The nanobody covered a patch rich in arginine and lysine on a helix-turn-helix domain-containing protein from Streptosporangiales. The patch ran from the end of a helix, through a loop and onto neighbouring strands, offering positive charges and exposed backbone groups. All structures and binding changes described here came from computation, and none was measured.

Target sequence: MSRRKENTMAIKPSPDPSSGFRLLRPEEAADRLGISRTKIYALLRRGEIRSVKIDGLRRISTTALEDYVADLERQVGAA

Starting nanobody: EVQLVESGGGVVQPGGSLRLSCVASRIISRIDQMAWYRQTPGNQRDWLATIDDDGDTTYADSVKGRFTVSRDNAKNTVYLQMNSLRPEDTALYYCRDNTTGYWGQGTLVTVSS

In silico complex, binder last:
Amino acid sequence: MSRRKENTMAIKPSPDPSSGFRLLRPEEAADRLGISRTKIYALLRRGEIRSVKIDGLRRISTTALEDYVADLERQVGAA
Amino acid sequence: EVQLVESGGGVVQPGGSLRLSCVASRIISRIDQMAWYRQTPGNQRDWLATIDDDGDTTYADSVKGRFTVSRDNAKNTVYLQMNSLRPEDTALYYCRDNTTGYWGQGTLVTVSS
């Protein structure tokens, strides 16, 4: 009668980057950036945030959102 | 990996017109949202116009009424018709694929007498 309790060897947070990856609606992207709905649509129309149309719906990847923020940080750091 | 090539730049007098082209190659899917920008030395690139996959367009106030963006999806090409050109329009003009973020190499437009 011996039983191993080793199937959970490491107790770690679940920092799975893929759990944050998804295609967001414009309103969800605006919420993540803390900006208005009007502002996110202006950014999309100008292409300041990359996007793709899937089945007629405009979507924004979390990667595109992160790149937009990184670009802003680069511009400030370069100034 | 998409490749963008602008062409049609040149030297024109004030009041003149030019038509720029941007040909996209190595496209896996159809062209989606495309944009035109311009850059003068020492400045950031300025957005001019965007065209969506369905042909809807948006323009910066500085060029509205003078510039027209259009597309030919069969040729994977986007155009910028520039009319009533002014010396302030002198710049390096770029197209951009707003899905991938890739830029072309730019085409130079010089407006001078």
């Amino acid at each position: 009668m011996s039983r191993r309790k080793e199937n959970t060897m490491a107790i770690k947070p679940s920092p799975d980057p893929s759990s944050g990856f998804r295609l967001l609606r414009p309103e969800e992207a605006a919420d993540r950036l803390g900006i208005s709905r009007t502002k996110i649509y202006a950014l999309l129309r100008r292409g300041e945030i990359r996007s793709v149309k899937i089945d007629g719906l405009r979507r924004i990847s979390t990667t595109a959102l992160e790149d937009y923020v990184a670009d802003l940080e680069r511009q400030v750091g370069a100034a | 990996e998409v490749q963008l090539v602008e062409s049609g730049g040149g030297v024109v007098q004030p009041g003149g017109s030019l038509r720029l082209s941007c040909v996209a190659s190595r496209i896996i899917s159809r062209i989606d949202q495309m944009a035109w920008y311009r850059q003068t030395p020492g400045n950031q690139r300025d957005w001019l116009a965007t065209i969506d996959d369905d042909g809807d367009t948006t323009y910066a106030d500085s060029v509205k009424g003078r510039f027209t963006v259009s597309r030919d999806n069969a040729k994977n090409t986007v155009y910028l018709q520039m009319n009533s050109l002014r010396p302030e329009d002198t710049a390096l003009y770029y197209c951009r694929d707003n899905t991938t973020g890739y830029w072309g190499q730019g085409t130079l437009v010089t407006v001078s007498s």

Residues are numbered sequentially along each chain, without an antibody numbering scheme. Every replacement was made in the binder, on the running best.

At the start, the binder's Y37, W47 and T50 met target R45 and R46 at the helix end, while Q33 hydrogen-bonded to the backbone of target L44. Its CDR3 followed the target's loop from G47 to V52, and its D32 and D53 formed salt bridges with target R58 and K53, respectively.

## Candidate 1: D32E

D32E, in CDR1, was predicted to diminish binding sharply. The aspartate had hydrogen-bonded to the backbone of target K53 and formed a salt bridge with target R58. With glutamate, the nanobody could not be placed reliably. The charge was unchanged, so the extra methylene probably fitted poorly in these surroundings.

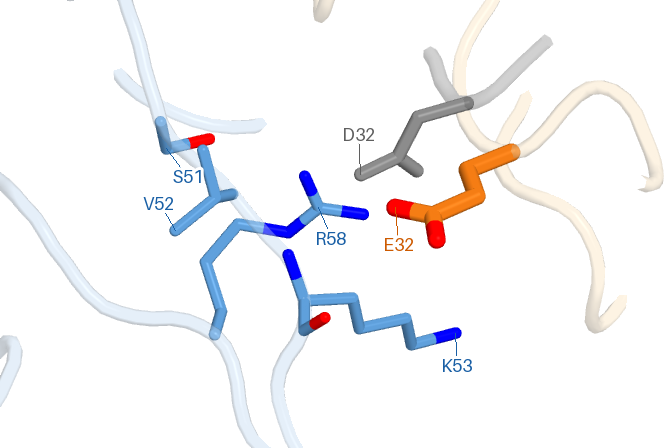
D32E beside target S51, V52, K53 and R58, with the old side chain in gray, the new in orange and target residues in blue. Only one of the repeated predictions is pictured each time, with dashes for its possible hydrogen bonds; the discussion ignores those that don't recur across predictions.

## Candidate 2: T99Q

Computed binding went down with T99Q, in CDR3. Threonine had rested against target V52 and made hydrogen bonds with target R50 and the S51 backbone. The variant's position was uncertain, but a longer side chain may have been unable to reproduce that close fit.

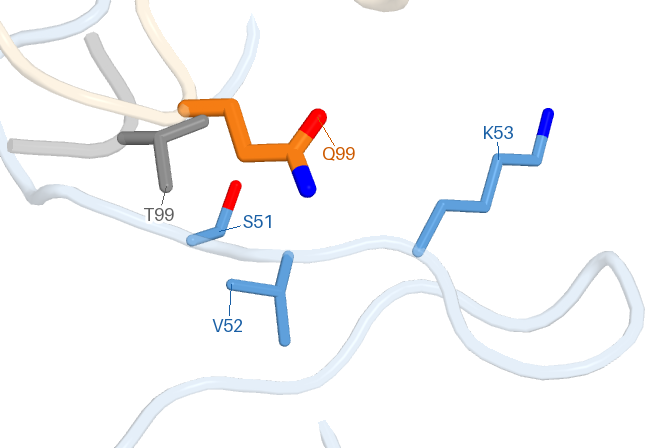
T99Q near target S51, V52 and K53.

## Candidate 3: R30S, I31L, T58Y

Together, R30S, I31L and T58Y left predicted binding about level. Positions 30 and 31 in CDR1 made no lasting target contact before or after. In CDR2, threonine had only grazed target R45, whereas tyrosine lay against it. The backbone hydrogen bond from binder T99 to target R50 disappeared, and the starting design remained the running best.

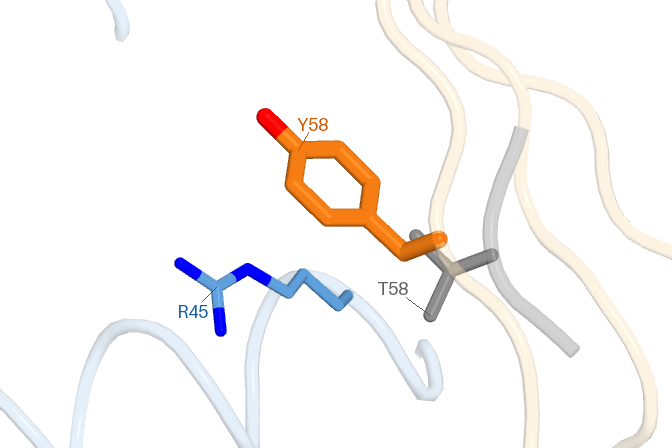
T58Y next to target R45.

## Candidate 4: D32L, T58D, T100W

Combining D32L, T58D and T100W sent computed binding steeply down. No dependable binding geometry emerged. Leucine removed the carboxylate that had paired with target R58, while the replaced threonines had only brushed target R45 and R50. The lost charge was a plausible cause, though it was not isolated.

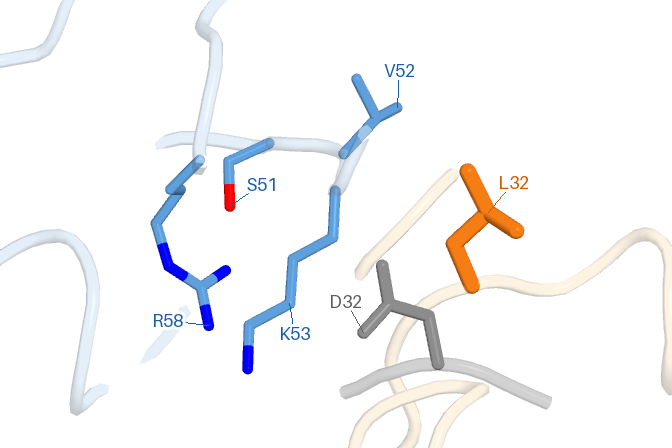
D32L among target S51, V52, K53 and R58.

## Candidate 5: I31L, T58Y

I31L with T58Y was predicted to boost binding, and this became the running best. Binder Y58 again settled against target R45, L31 made no stable contact, and T99 lost its backbone bond to target R50. An aromatic ring offers arginine a broad surface, so tyrosine was the likelier contributor, although it was never tested alone. Candidate 3 differed only by R30S, suggesting that binder R30 mattered in a way the contacts did not explain.

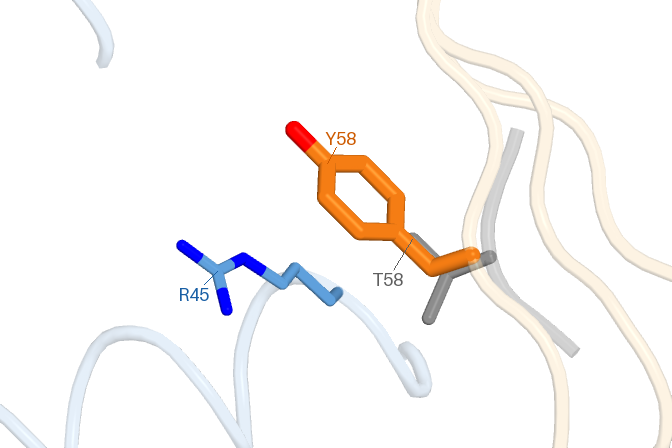
T58Y alongside target R45.

## Candidate 6: D54Q, T99K

The pair D54Q and T99K lowered computed binding. Position 54 in CDR2 only skimmed target K53 either way. Lysine 99 kept threonine's contact with target V52 but lost the packing and hydrogen bond at target S51. Binder D52 also lost its salt bridges to target K53 and R58. Making the binder more positive may have hurt against this basic surface.

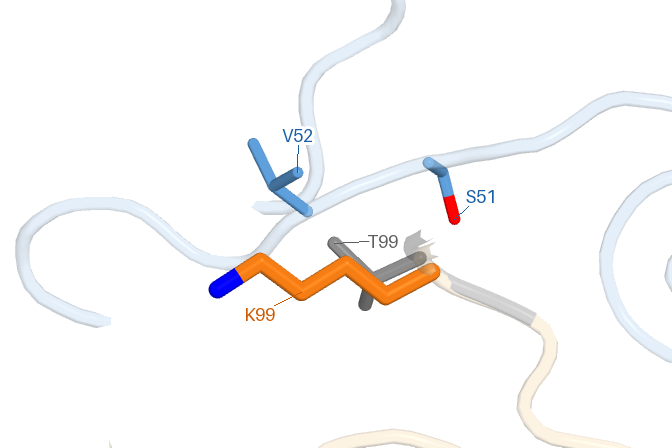
T99K beside target S51 and V52.

## Candidate 7: T99Q

On the new running best, T99Q was predicted to diminish binding. Glutamine still leaned on target V52, but threonine's packing against target S51 and hydrogen bond to its backbone were gone. The short hydroxyl-bearing side chain apparently suited this arrangement of CDR3.

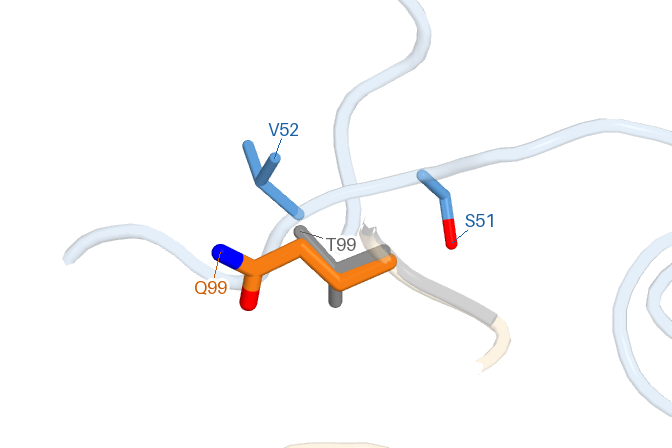
T99Q next to target S51 and V52.

## Candidate 8: D32L

With D32L alone, computed binding went down. Leucine could replace neither the hydrogen bond to the target K53 backbone nor the salt bridge to target R58, and it made no persistent contact. Binder D53 let go of target K53, and N98 lost its backbone bond to target S51. New contacts from binder Q33, D54 and D56 apparently did not compensate.

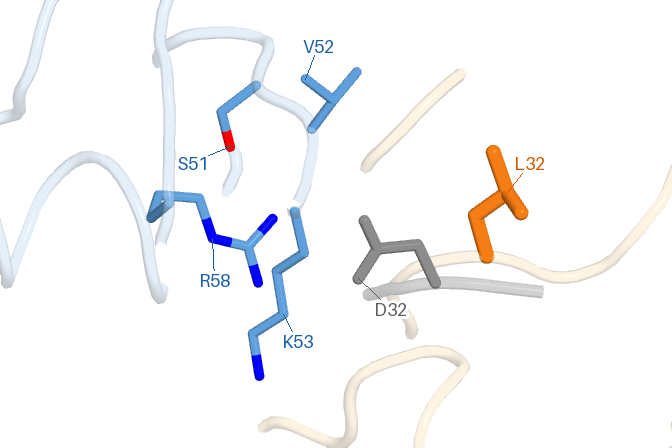
D32L near target S51, V52, K53 and R58.

## Candidate 9: R30S, Q33W, Y58T

R30S, Q33W and Y58T together brought a large fall in predicted binding. The complex could not be modelled with confidence. Binder Q33 had lightly touched target L44, R45 and R58, perhaps leaving little room for tryptophan. The candidate also gave up binder R30 and the tyrosine against target R45, so the causes could not be separated.

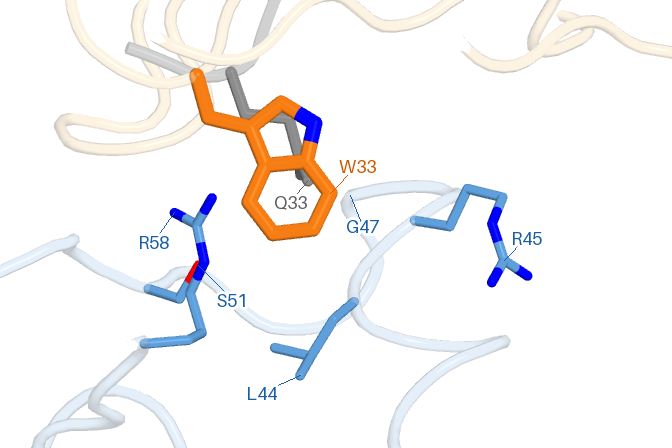
Q33W among target L44, R45, G47, S51 and R58.

## Candidate 10: D32E

Tried on the design carrying L31 and Y58, D32E drove computed binding far down. Glutamate merely brushed target S51, V52 and K53, without aspartate's hydrogen bond or salt bridge. Binder N98 and T99 lost their bonds to the target S51 backbone, and D53 its packing against target K53. The longer side chain seemed to disturb its neighbours' fit.

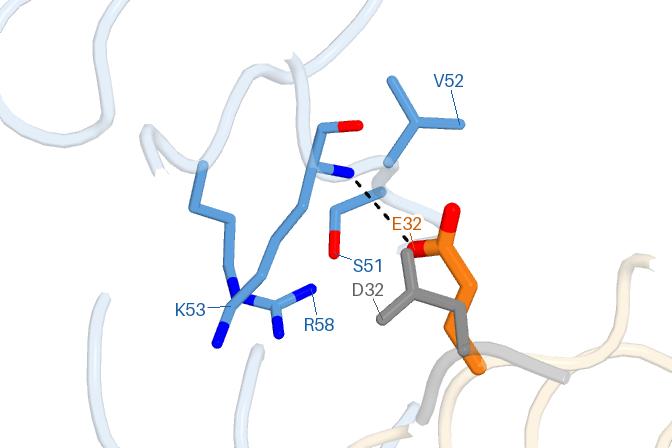
D32E beside target S51, V52, K53 and R58.

## Candidate 11: D32E, D53S, N98Q

Computed binding went up when D32E, D53S and N98Q were combined, and all were carried into the running best. E32 lacked aspartate's salt bridge, but bonded to the target K53 backbone and nestled against target V52. S53, in CDR2, gave up the salt bridge to target K53, against which binder D52 and D54 now packed. Q98, in CDR3, stayed against target G47 and exchanged a bond to the target S51 backbone for one to the R46 backbone.

Binder Q33 gained a hydrogen bond to the target L44 backbone, while Y37, R96 and T99 lost theirs to the target's main chain. Since D32E alone had been costly, one or both companion replacements probably allowed an arrangement that accommodated it.

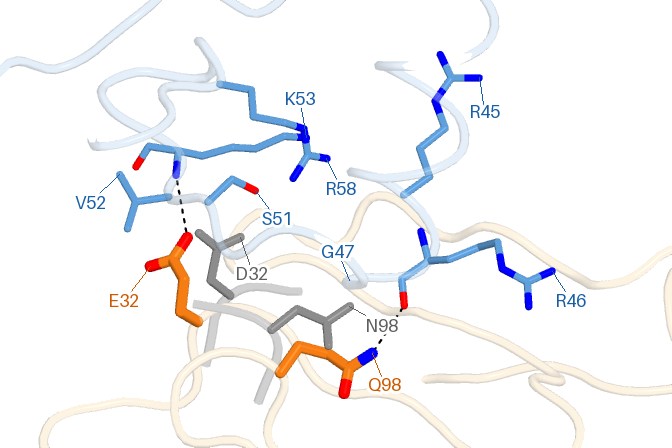
N98Q and D32E with target R45, R46, G47, S51, V52, K53 and R58.

## Candidate 12: D56W, R96G

D56W with R96G was predicted to diminish binding greatly. No trustworthy placement was found. Binder D56, in CDR2, had formed a salt bridge with target K53, which tryptophan could not supply. Binder R96, in CDR3, had only grazed target G47, but glycine might have loosened that loop.

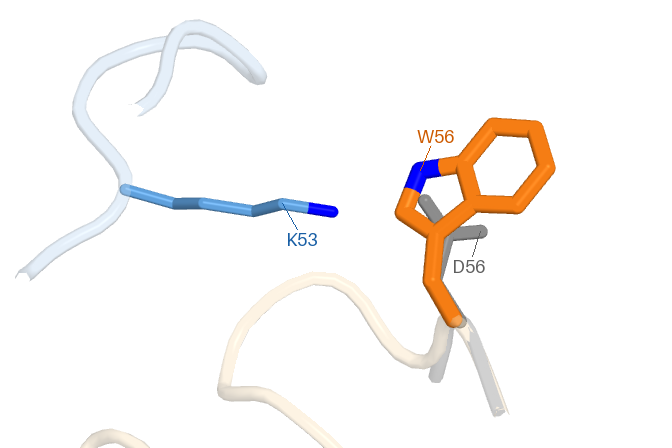
D56W near target K53, with the variant laid onto the earlier design's pose.

## Candidate 13: T99Q

This time T99Q was predicted to boost binding, and it joined the running best. Threonine had been left just brushing target R50, whereas glutamine lightly touched target R50, S51 and V52. Such faint contacts did not fully explain the gain. Unlike in candidates 2 and 7, however, threonine had no hydrogen bond to target S51 to lose, which may account for the reversal.

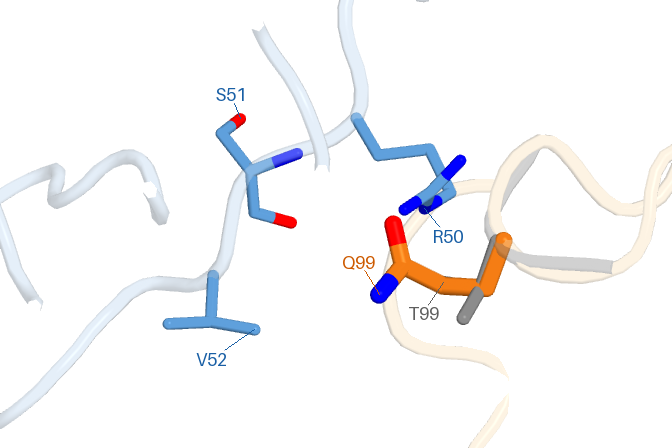
T99Q along target R50, S51 and V52.

## Candidate 14: D54E

Computed binding dropped heavily with D54E. Glutamate retained aspartate's packing and salt bridge with target K53. Binder T50 and Q99 even gained hydrogen bonds to the backbones of target R46 and S51, although E32 lost its packing against target V52. The contacts did not account for so large a fall.

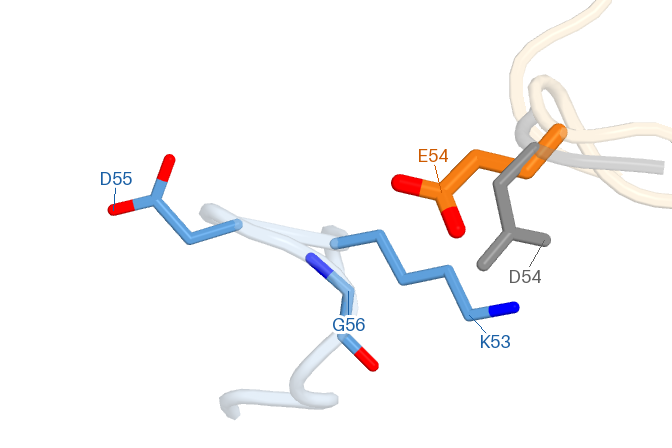
D54E beside target K53, D55 and G56.

## Candidate 15: D52Y, D56E

A steep decline in predicted binding followed D52Y with D56E. Binder D52, in CDR2, had formed salt bridges with target K53 and R58. Tyrosine instead lay against target R58 and bonded to the target L44 backbone, while E56 paired with both basic residues. The nanobody shifted, pulling E32 off target V52 and K53 and moving Q33 from target L44 to the backbones of G47, I49 and S51. Supplying the salt bridges from another position apparently could not preserve the fit.

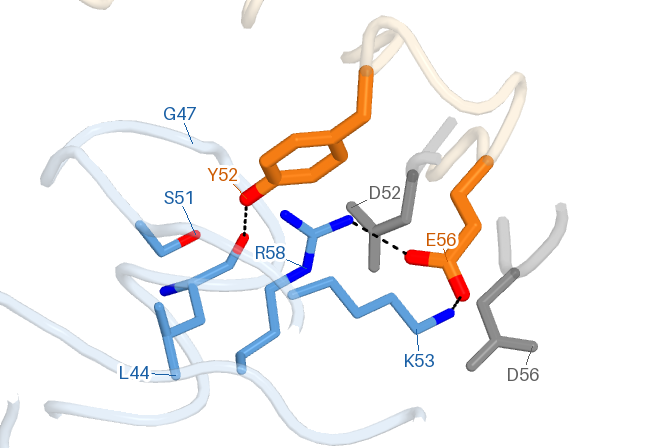
D52Y and D56E with target L44, G47, S51, K53 and R58.

## Candidate 16: D52E, D56E, Y58R

D52E, D56E and Y58R were jointly predicted to diminish binding severely. E52 kept the salt bridge to target R58, but neither glutamate retained one to target K53. The binder's new arginine stayed against target R45 and bonded to its backbone. The nanobody moved again, gaining contacts through Y37, W47 and T50 but losing those of E32 and the Q33 bond to target L44. Longer acids, the added positive charge or both may have displaced it.

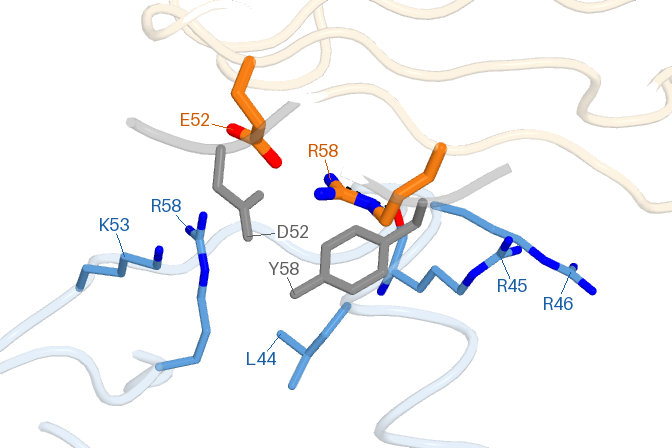
Y58R and D52E with target L44, R45, R46, K53 and R58.

## Candidate 17: D52Q, R96L

Computed binding went down sharply with D52Q and R96L. The binder's position became uncertain. Neutral glutamine could not reproduce aspartate's salt bridges to target K53 and R58. That looked more consequential than losing binder R96's slight touch on target G47, though arginine may also have supported CDR3.

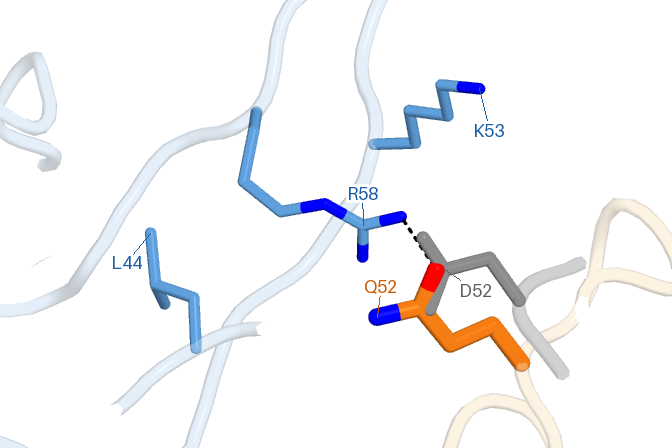
D52Q near target L44, K53 and R58.

## Candidate 18: D52G, R96K

D52G with R96K also produced a large loss of predicted binding. Again, no reliable complex was obtained. Lysine preserved the positive charge at binder position 96, while glycine removed the carboxylate serving target K53 and R58. This strengthened the case for D52, although neither replacement was tested alone.

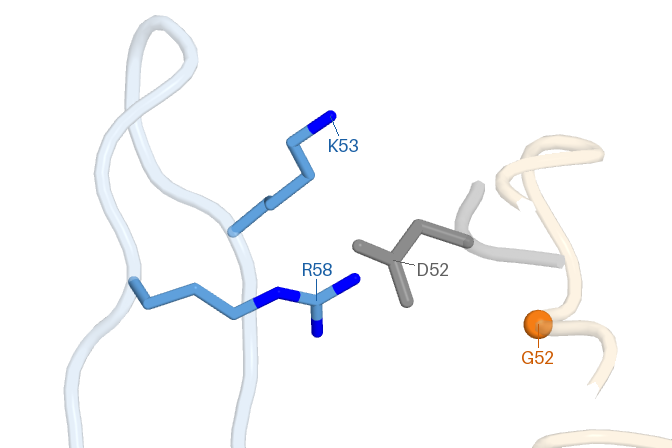
D52G beside target K53 and R58.

## What the predictions favored

Candidate 13 was the best overall, carrying I31L, D32E, D53S, T58Y, N98Q and T99Q. Its interface was modelled with confidence, and its predicted binding was far stronger than the starting design's.

Final nanobody: EVQLVESGGGVVQPGGSLRLSCVASRIISRLEQMAWYRQTPGNQRDWLATIDSDGDTYYADSVKGRFTVSRDNAKNTVYLQMNSLRPEDTALYYCRDQQTGYWGQGTLVTVSS

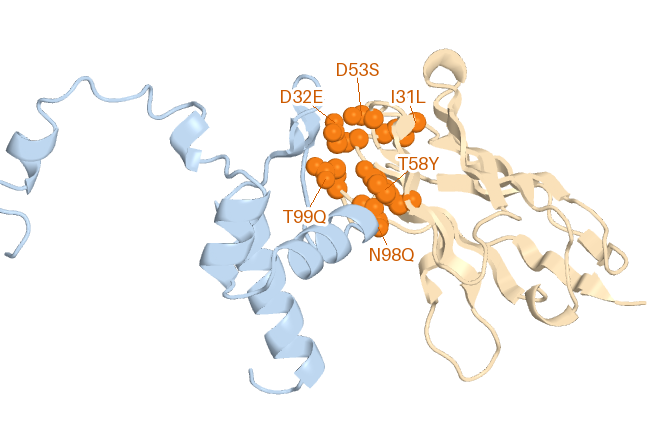
The whole final complex, with the target in pale blue, the binder in pale orange and side chains that differ from the start as orange spheres.

The predictions favored short acidic side chains at binder positions 52, 54 and 56 around target K53, with D52 also reaching target R58. At the helix end, they favored broad aromatic surfaces, with binder Y58 against target R45 and W47 against target R46. Polar side chains at binder E32, Q33, T50 and Q98 bonded to the backbones of target K53, L44, R45 and R46, respectively.

Some preferences depended on context. Glutamate at binder position 32 was favored only alongside S53 and Q98, and glutamine at 99 only after that set was in place. The predictions argued against leucine at 32 and against lengthening the remaining CDR2 aspartates or removing their charge. Replacing binder R30 or R96, or putting tryptophan at 33, also looked risky, although those replacements were made only in combination with others.